Biochemist: The target is the fibrinogen C-terminal domain of human angiopoietin-related protein 2.

Its sequence is: DKPSGPWRDCLQALEDGHDTSSIYLVKPENTNRLMQVWCDQRHDPGGWTVIQRRLDGSVNFFRNWETYKQGFGNIDGEYWLGLENIYWLTNQGNYKLLVTMEDWSGRKVFAEYASFRLEPESEYYKLRLGRYHGNAGDSFTWHNGKQFTTLDRDHDVYTGNCAHYQKGGWWYNACAHSNLNGVWYRGGHYRSRYQDGVYWAEFRGGSYSLKKVVMMIRPNP

The starting minibinder is: GSTKTITERLDYDGYTMELTITTSDEGINLDLKLLDKNGEMQMHHPINLEADASEEEKQKYIEELKNIAKAFIEKQKRKQ

The predicted pose of the binder on its target:
């Protein structure tokens, strides 16, 4: 009855009549890259391609460059889609980024960016980020224009490797205003020598590790 | 518990090192921000110490933070 994929993103799947949030096969246009993604078809207006999710600390996010490039985790749980996959997705057209966050008391906030794109690996997947709106506060624009850094590939502006302190992979500045790929600490409030939790500074600060995070993209023509 | 916060500001090579020290029952937070001449934050580096950290240990980390900021400034100058 309805087309069965693969689709260029979750919006195309939604437009083809697939309105159930689940795992879908996605193949960016004019590529041979077939990938599994979680599509969130229930978050208004649907068509959200999830590129990162945190919810239970089950997946280790302190990974090297190659692993961040290819992706890791469980598509039906915690995962990182992969820098190369995100690159091809976000270069199909103009995509907006939605970051949803939930603290341990159940408070939910969001940050939305009018455009979100990665430059190719030859530019170390440099972040290109558009205008912010939302109620979480803007903890991502400080990272705009920065190259991706992992424990084995230091492209930040810091004299040491930010990934070693922040325990993740991110577009580190010196070092982080947000750290969504950090250590998932149960219970929220945490103390560690260096602030390495899953945090969004403008929401709960750097000493509070968020309970749930979703980063997801959708076309924004 | 009671919380005491002190902020020191030091100029270095056209940057401002803003060190905020927060002491409470939970511990000591040493929060370094490095601001450029326009007031734009170029570096933010917080460190947590235990509440029973000695004054010697505290000063050691304060000096470490200042040295990290100086090294950052030198790295930025080489990129210019």

Structural biologist: Every structure and every statement about binding here comes from computation, not from experiment.

Biochemist: The first candidate combines G27Q, Y61D, E64M and A71H in the binder. How does it compare with our reference, the starting design?

Structural biologist: It is predicted to weaken binding, so the reference stays. In the binder's first helix, Tyr61 hydrogen-bonds to and rests against target Arg193, while Ala71 meets target Thr159. Binder Gly27 and Glu64 only graze the target. The candidate cannot be placed reliably, so its new contacts are unknown. Losing the tyrosine ring may matter, but no edit is isolated.

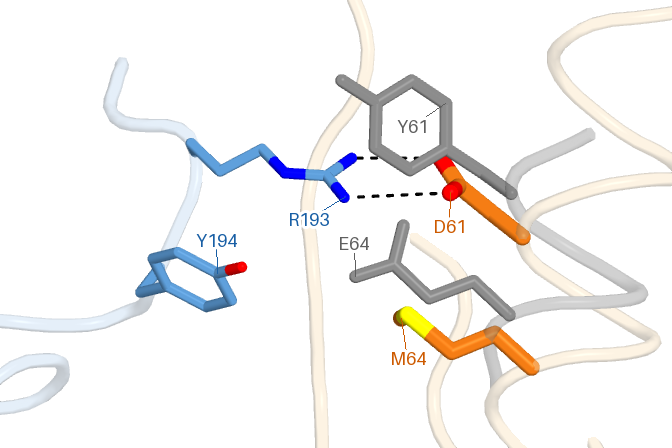
Y61D and E64M beside target Arg193 and Tyr194, with old side chains in gray, new ones in orange and target residues in blue. Only one of the repeated predictions is pictured each time, with dashes for its possible hydrogen bonds; some don't hold up in repeat predictions, and the text doesn't count them.

Biochemist: What about E26Y, P46G, I68K and F72M together?

Structural biologist: They are predicted to be slightly advantageous, and all four enter the reference. Binder position 26 trades a backbone hydrogen bond to target Arg191 for contact with His189. Gly46 gives up proline's close fit against target Gln195, and Lys68 lies against target Tyr158 as isoleucine does. The flexible Met72 reaches target Tyr158, Thr159 and Ala174, whereas phenylalanine meets Val157. Elsewhere, binder Glu50 gains a salt bridge to target Arg191. The small benefit belongs to the set as a whole.

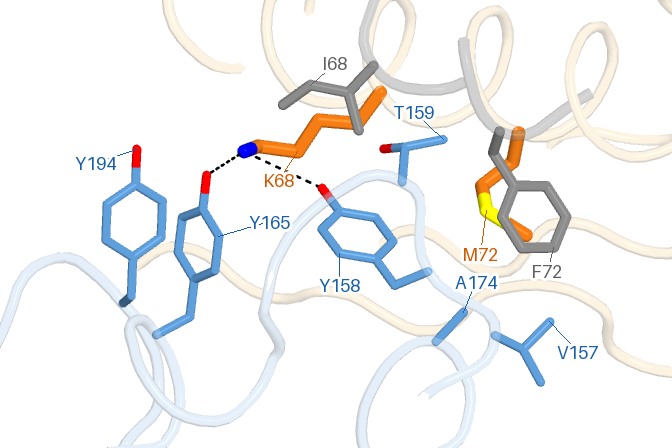
F72M and I68K with target Val157, Tyr158, Thr159, Tyr165, Ala174 and Tyr194.

Biochemist: How does D31N fare alone?

Structural biologist: It is predicted to strengthen binding and is carried forward. Both side chains only brush target Gln195, but binder Asn48 gains a hydrogen bond to that residue. Removing a negative charge may help the neighboring polar groups settle together.

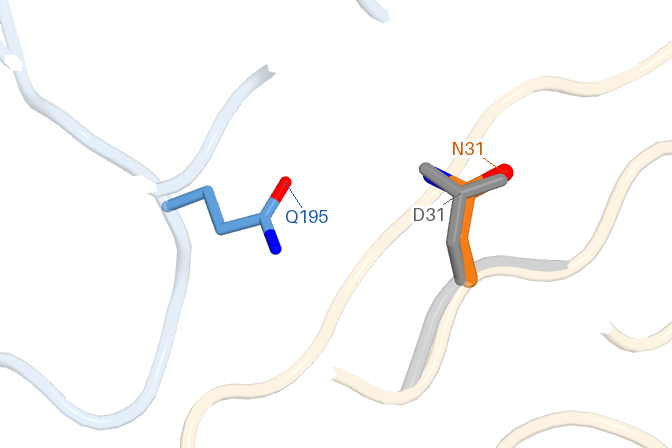
D31N beside target Gln195.

Biochemist: And a candidate with Y26Q, N29L, Q42L and G46V?

Structural biologist: That combination is predicted to be severely damaging, and none of it is kept. Gln26 lacks tyrosine's contact with target His189, and Leu29 cannot make asparagine's hydrogen bond to target Ser207. Binder positions 42 and 46 touch the target lightly before and after. Between them, His44 loses its backbone hydrogen bond to target Cys175, which suggests disturbed strand pairing, though I cannot say which edit causes it.

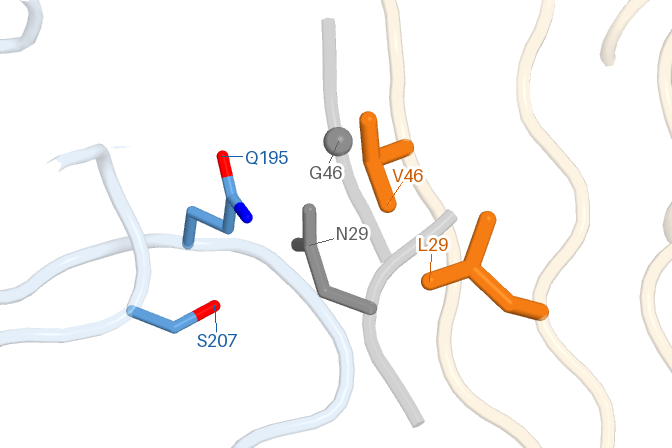
G46V and N29L with target Gln195 and Ser207.

Biochemist: What does M72W do?

Structural biologist: Binding is predicted to weaken, so Met72 stays. Methionine nestles against target Tyr158, Thr159 and Ala174, while tryptophan only skims Val157. Binder Lys75 and Tyr61 also lose hydrogen bonds to the target. The large, rigid ring probably cannot fit where the slender chain does.

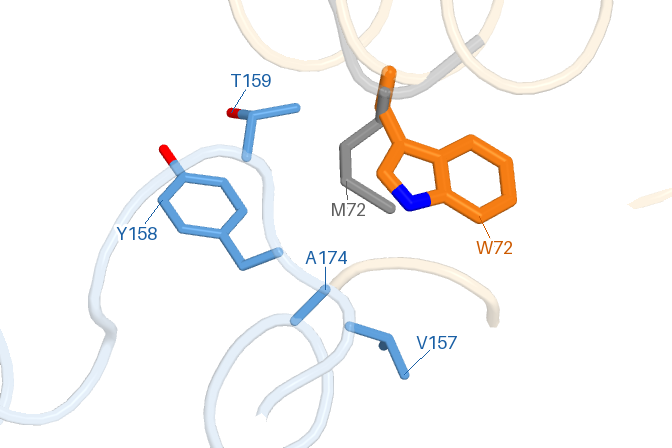
M72W with target Val157, Tyr158, Thr159 and Ala174.

Biochemist: What is the prediction for H45F?

Structural biologist: This edit is predicted to be advantageous and joins the reference. In the binder's fourth strand, His45 leans on target Tyr165. Phenylalanine keeps that contact and adds target Tyr158, Cys175 and Tyr194, while binder Lys68 gains hydrogen bonds to Tyr158 and Tyr165. A nonpolar ring seems to suit this tyrosine-lined patch better than polar histidine.

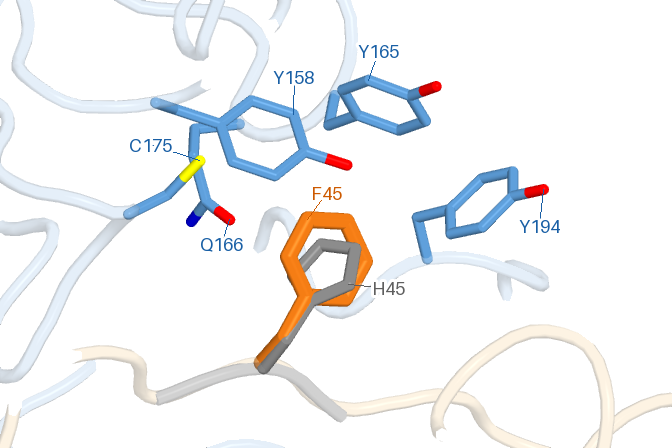
H45F among target Tyr158, Tyr165, Gln166, Cys175 and Tyr194.

Biochemist: Y26E, N31D, G46P and M72F all restore starting residues. What happens with them?

Structural biologist: Together they are predicted to weaken binding, leaving the reference unchanged. Glu26 exchanges contact with target His189 for a backbone hydrogen bond to Arg191, and Asp31 has no lasting contact. Phe72 meets target Val157 and Ala174 but loses Tyr158. In the current reference, Gly46 forms a backbone hydrogen bond with target Gln195, whereas Pro46 merely rests against it. Proline has no backbone NH and restricts the chain's shape, so it may contribute, but the edits are not separated here.

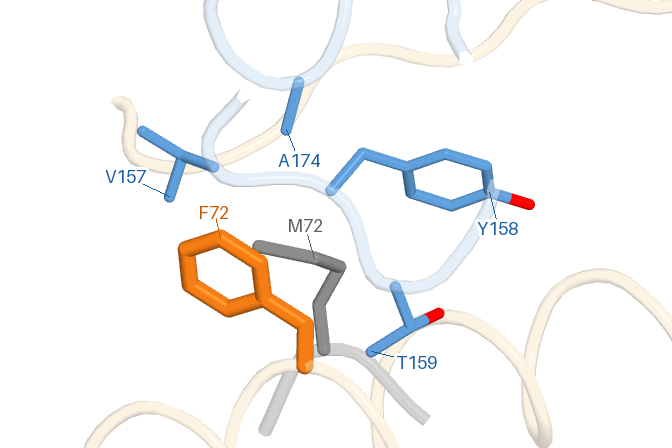
M72F with target Val157, Tyr158, Thr159 and Ala174.

Biochemist: How about N48E?

Structural biologist: It is predicted to be damaging, and Asn48 remains. From the fourth strand, asparagine hydrogen-bonds to target Gln195 and the backbone of Ser192 and Arg193. Glutamate adds a salt bridge to target Arg191 and a hydrogen bond to Ser207, but loses the Ser192 bond. Binder Asn29 and Tyr61 lose hydrogen bonds too. I infer that an amide, which both donates and accepts, serves this network better than a carboxylate, despite the new charge pair.

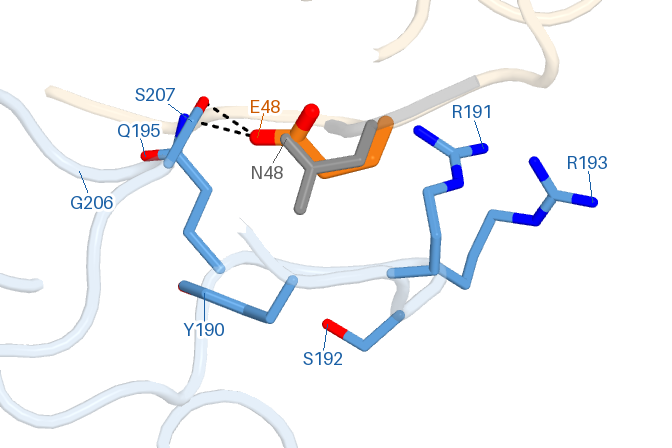
N48E with target residues including Arg191, Ser192, Arg193, Gln195 and Ser207.

Biochemist: Where does A51Q land?

Structural biologist: It is predicted to be tolerated, with essentially no change, and is not adopted. Neither residue at this binder loop position makes a persistent target contact, which fits that outcome despite some shifts elsewhere.

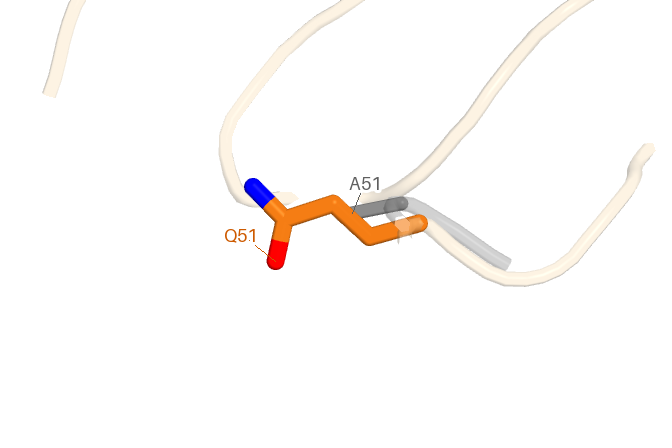
A51Q, with no target residue near enough to be drawn.

Biochemist: What comes of N29H?

Structural biologist: Histidine is predicted to strengthen binding, so this candidate becomes the reference. In the binder's third strand, Asn29 hydrogen-bonds to target Gln195 and touches Ser207. His29 both rests against Ser207 and hydrogen-bonds to it, while binder Asn31 takes up a bond to Gln195. The neighbors appear to share these polar partners more effectively.

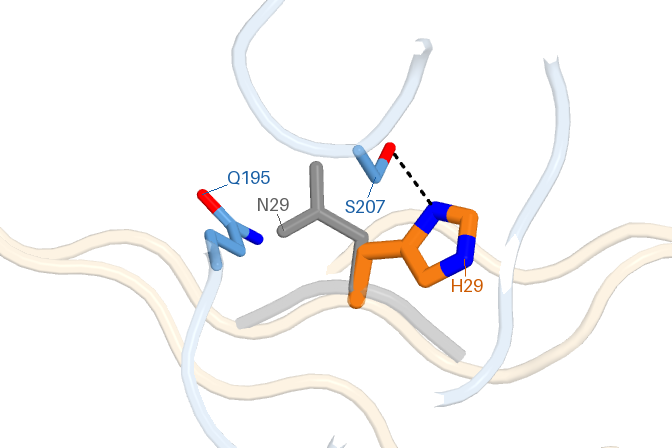
N29H beside target Gln195 and Ser207.

Biochemist: And N31W?

Structural biologist: It is predicted to weaken binding greatly, so Asn31 is retained. Tryptophan spreads over target Gln195, Ala201, Gly205 and Gly206, but the hydrogen bond to Gln195 disappears, as does the one from binder His29 to target Ser207. The added surface apparently cannot repay the disruption of the polar network.

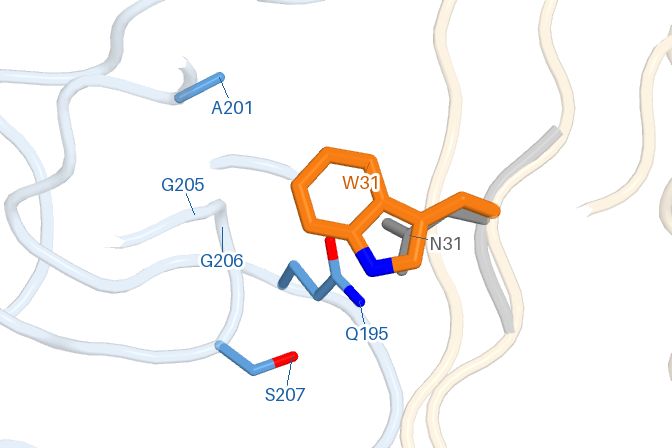
N31W with target Gln195, Ala201, Gly205, Gly206 and Ser207.

Biochemist: How does the G46H candidate compare?

Structural biologist: It is predicted to be highly damaging, and the reference keeps Gly46. Histidine presses against target Gln195 in place of glycine's backbone hydrogen bond. Binder Tyr26 and His29 also lose their contacts with target His189 and Ser207, respectively. A side chain here probably hinders the strand's close approach, a reading consistent with the valine and proline candidates.

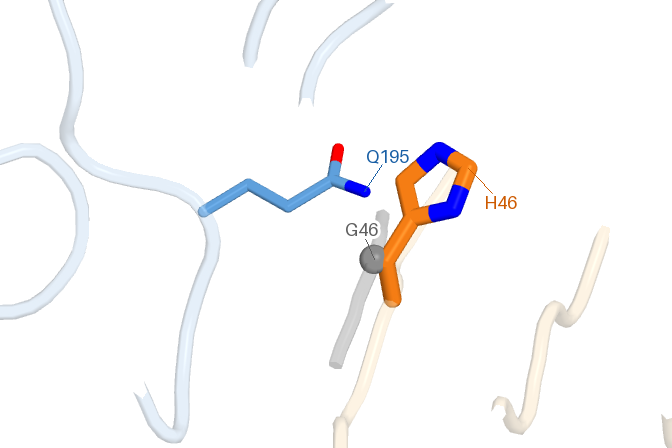
G46H beside target Gln195.

Biochemist: What about Y26E by itself?

Structural biologist: That edit is predicted to be tolerated, with no real gain or loss, and Tyr26 stays. Glutamate lies against target His189 as tyrosine does, so this binder loop seems not to need a ring. It also suggests that Y26E is not the main liability in the candidate that restores four starting residues.

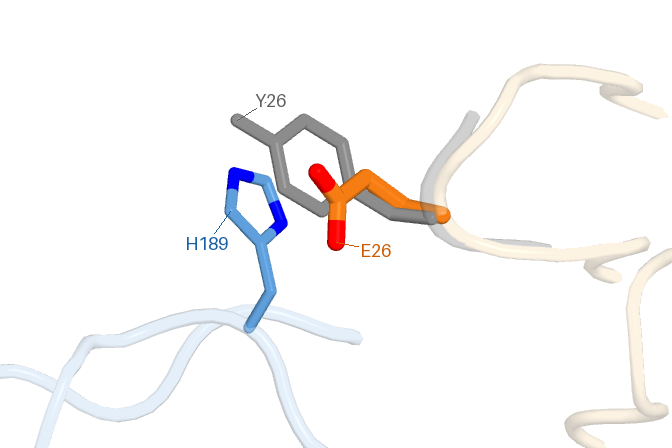
Y26E beside target His189.

Biochemist: What happens with H29L, M41V, N48S and E50Y?

Structural biologist: The set is predicted to weaken binding sharply and is dropped. In the reference, binder His29 hydrogen-bonds to target Ser207, Met41 lies against target Trp142 and His177, Asn48 links target Ser192, Arg193 and Gln195, and Glu50 pairs with target Arg191. The edits remove polar groups, shorten side chains and erase a charge. No dependable arrangement of the complex emerges, so I cannot describe new contacts or divide the blame.

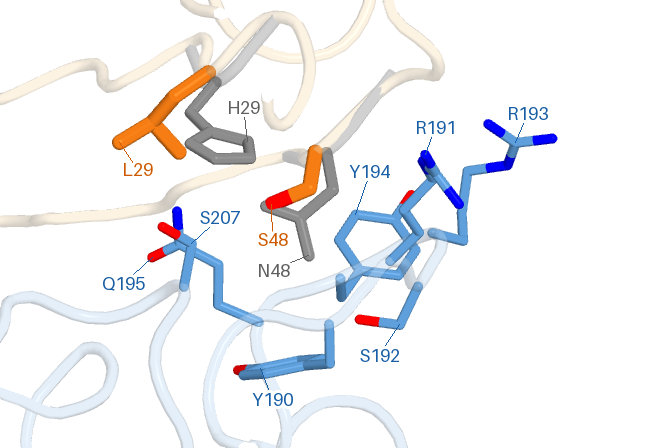
N48S and H29L with target residues including Arg191, Ser192, Arg193, Gln195 and Ser207.

Biochemist: Which design comes out best overall?

Structural biologist: The one carrying E26Y, N29H, D31N, H45F, P46G, I68K and F72M. Together these are predicted to strengthen binding greatly over the start, with a confidently modelled interface.

Its sequence is: GSTKTITERLDYDGYTMELTITTSDYGIHLNLKLLDKNGEMQMHFGINLEADASEEEKQKYIEELKNKAKAMIEKQKRKQ

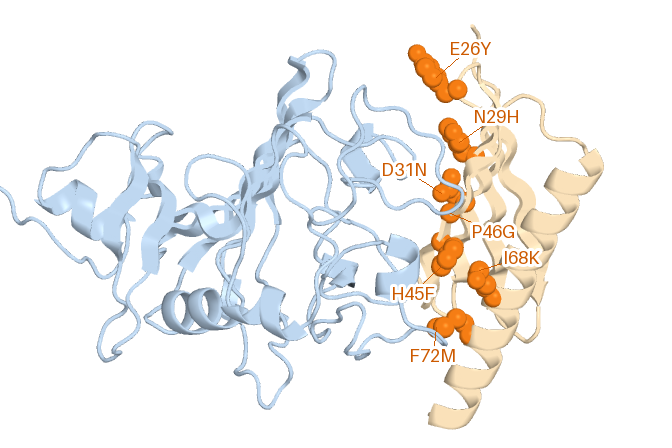
The whole final complex, with the target in pale blue, the binder in pale orange and side chains that differ from the start as orange spheres.

Biochemist: So what does this target want from a binder?

Structural biologist: The predictions favor a strand that pairs closely with the target's backbone: binder His44 with target Ala174 and Cys175, Gly46 with Gln195, and Asn48 with Arg193. Along that strand, they favor a nonpolar aromatic ring at 45 among the target's tyrosines, glycine at 46 and a neutral amide at 48. Beside it, histidine at 29 and asparagine at 31 supply hydrogen bonds to target Ser207 and Gln195.

On the binder's helix, they favor flexible methionine at 72 against target Tyr158, Thr159 and Ala174. Binder Met41, Glu50, Tyr61 and Lys68 provide supporting contacts, although none is tested alone, and loop positions 26 and 51 tolerate the single edits tried. The predictions argue against tryptophan at 31 or 72, negative charge at 31 or 48, and a bulky side chain at 46, even when such an edit brings new contacts.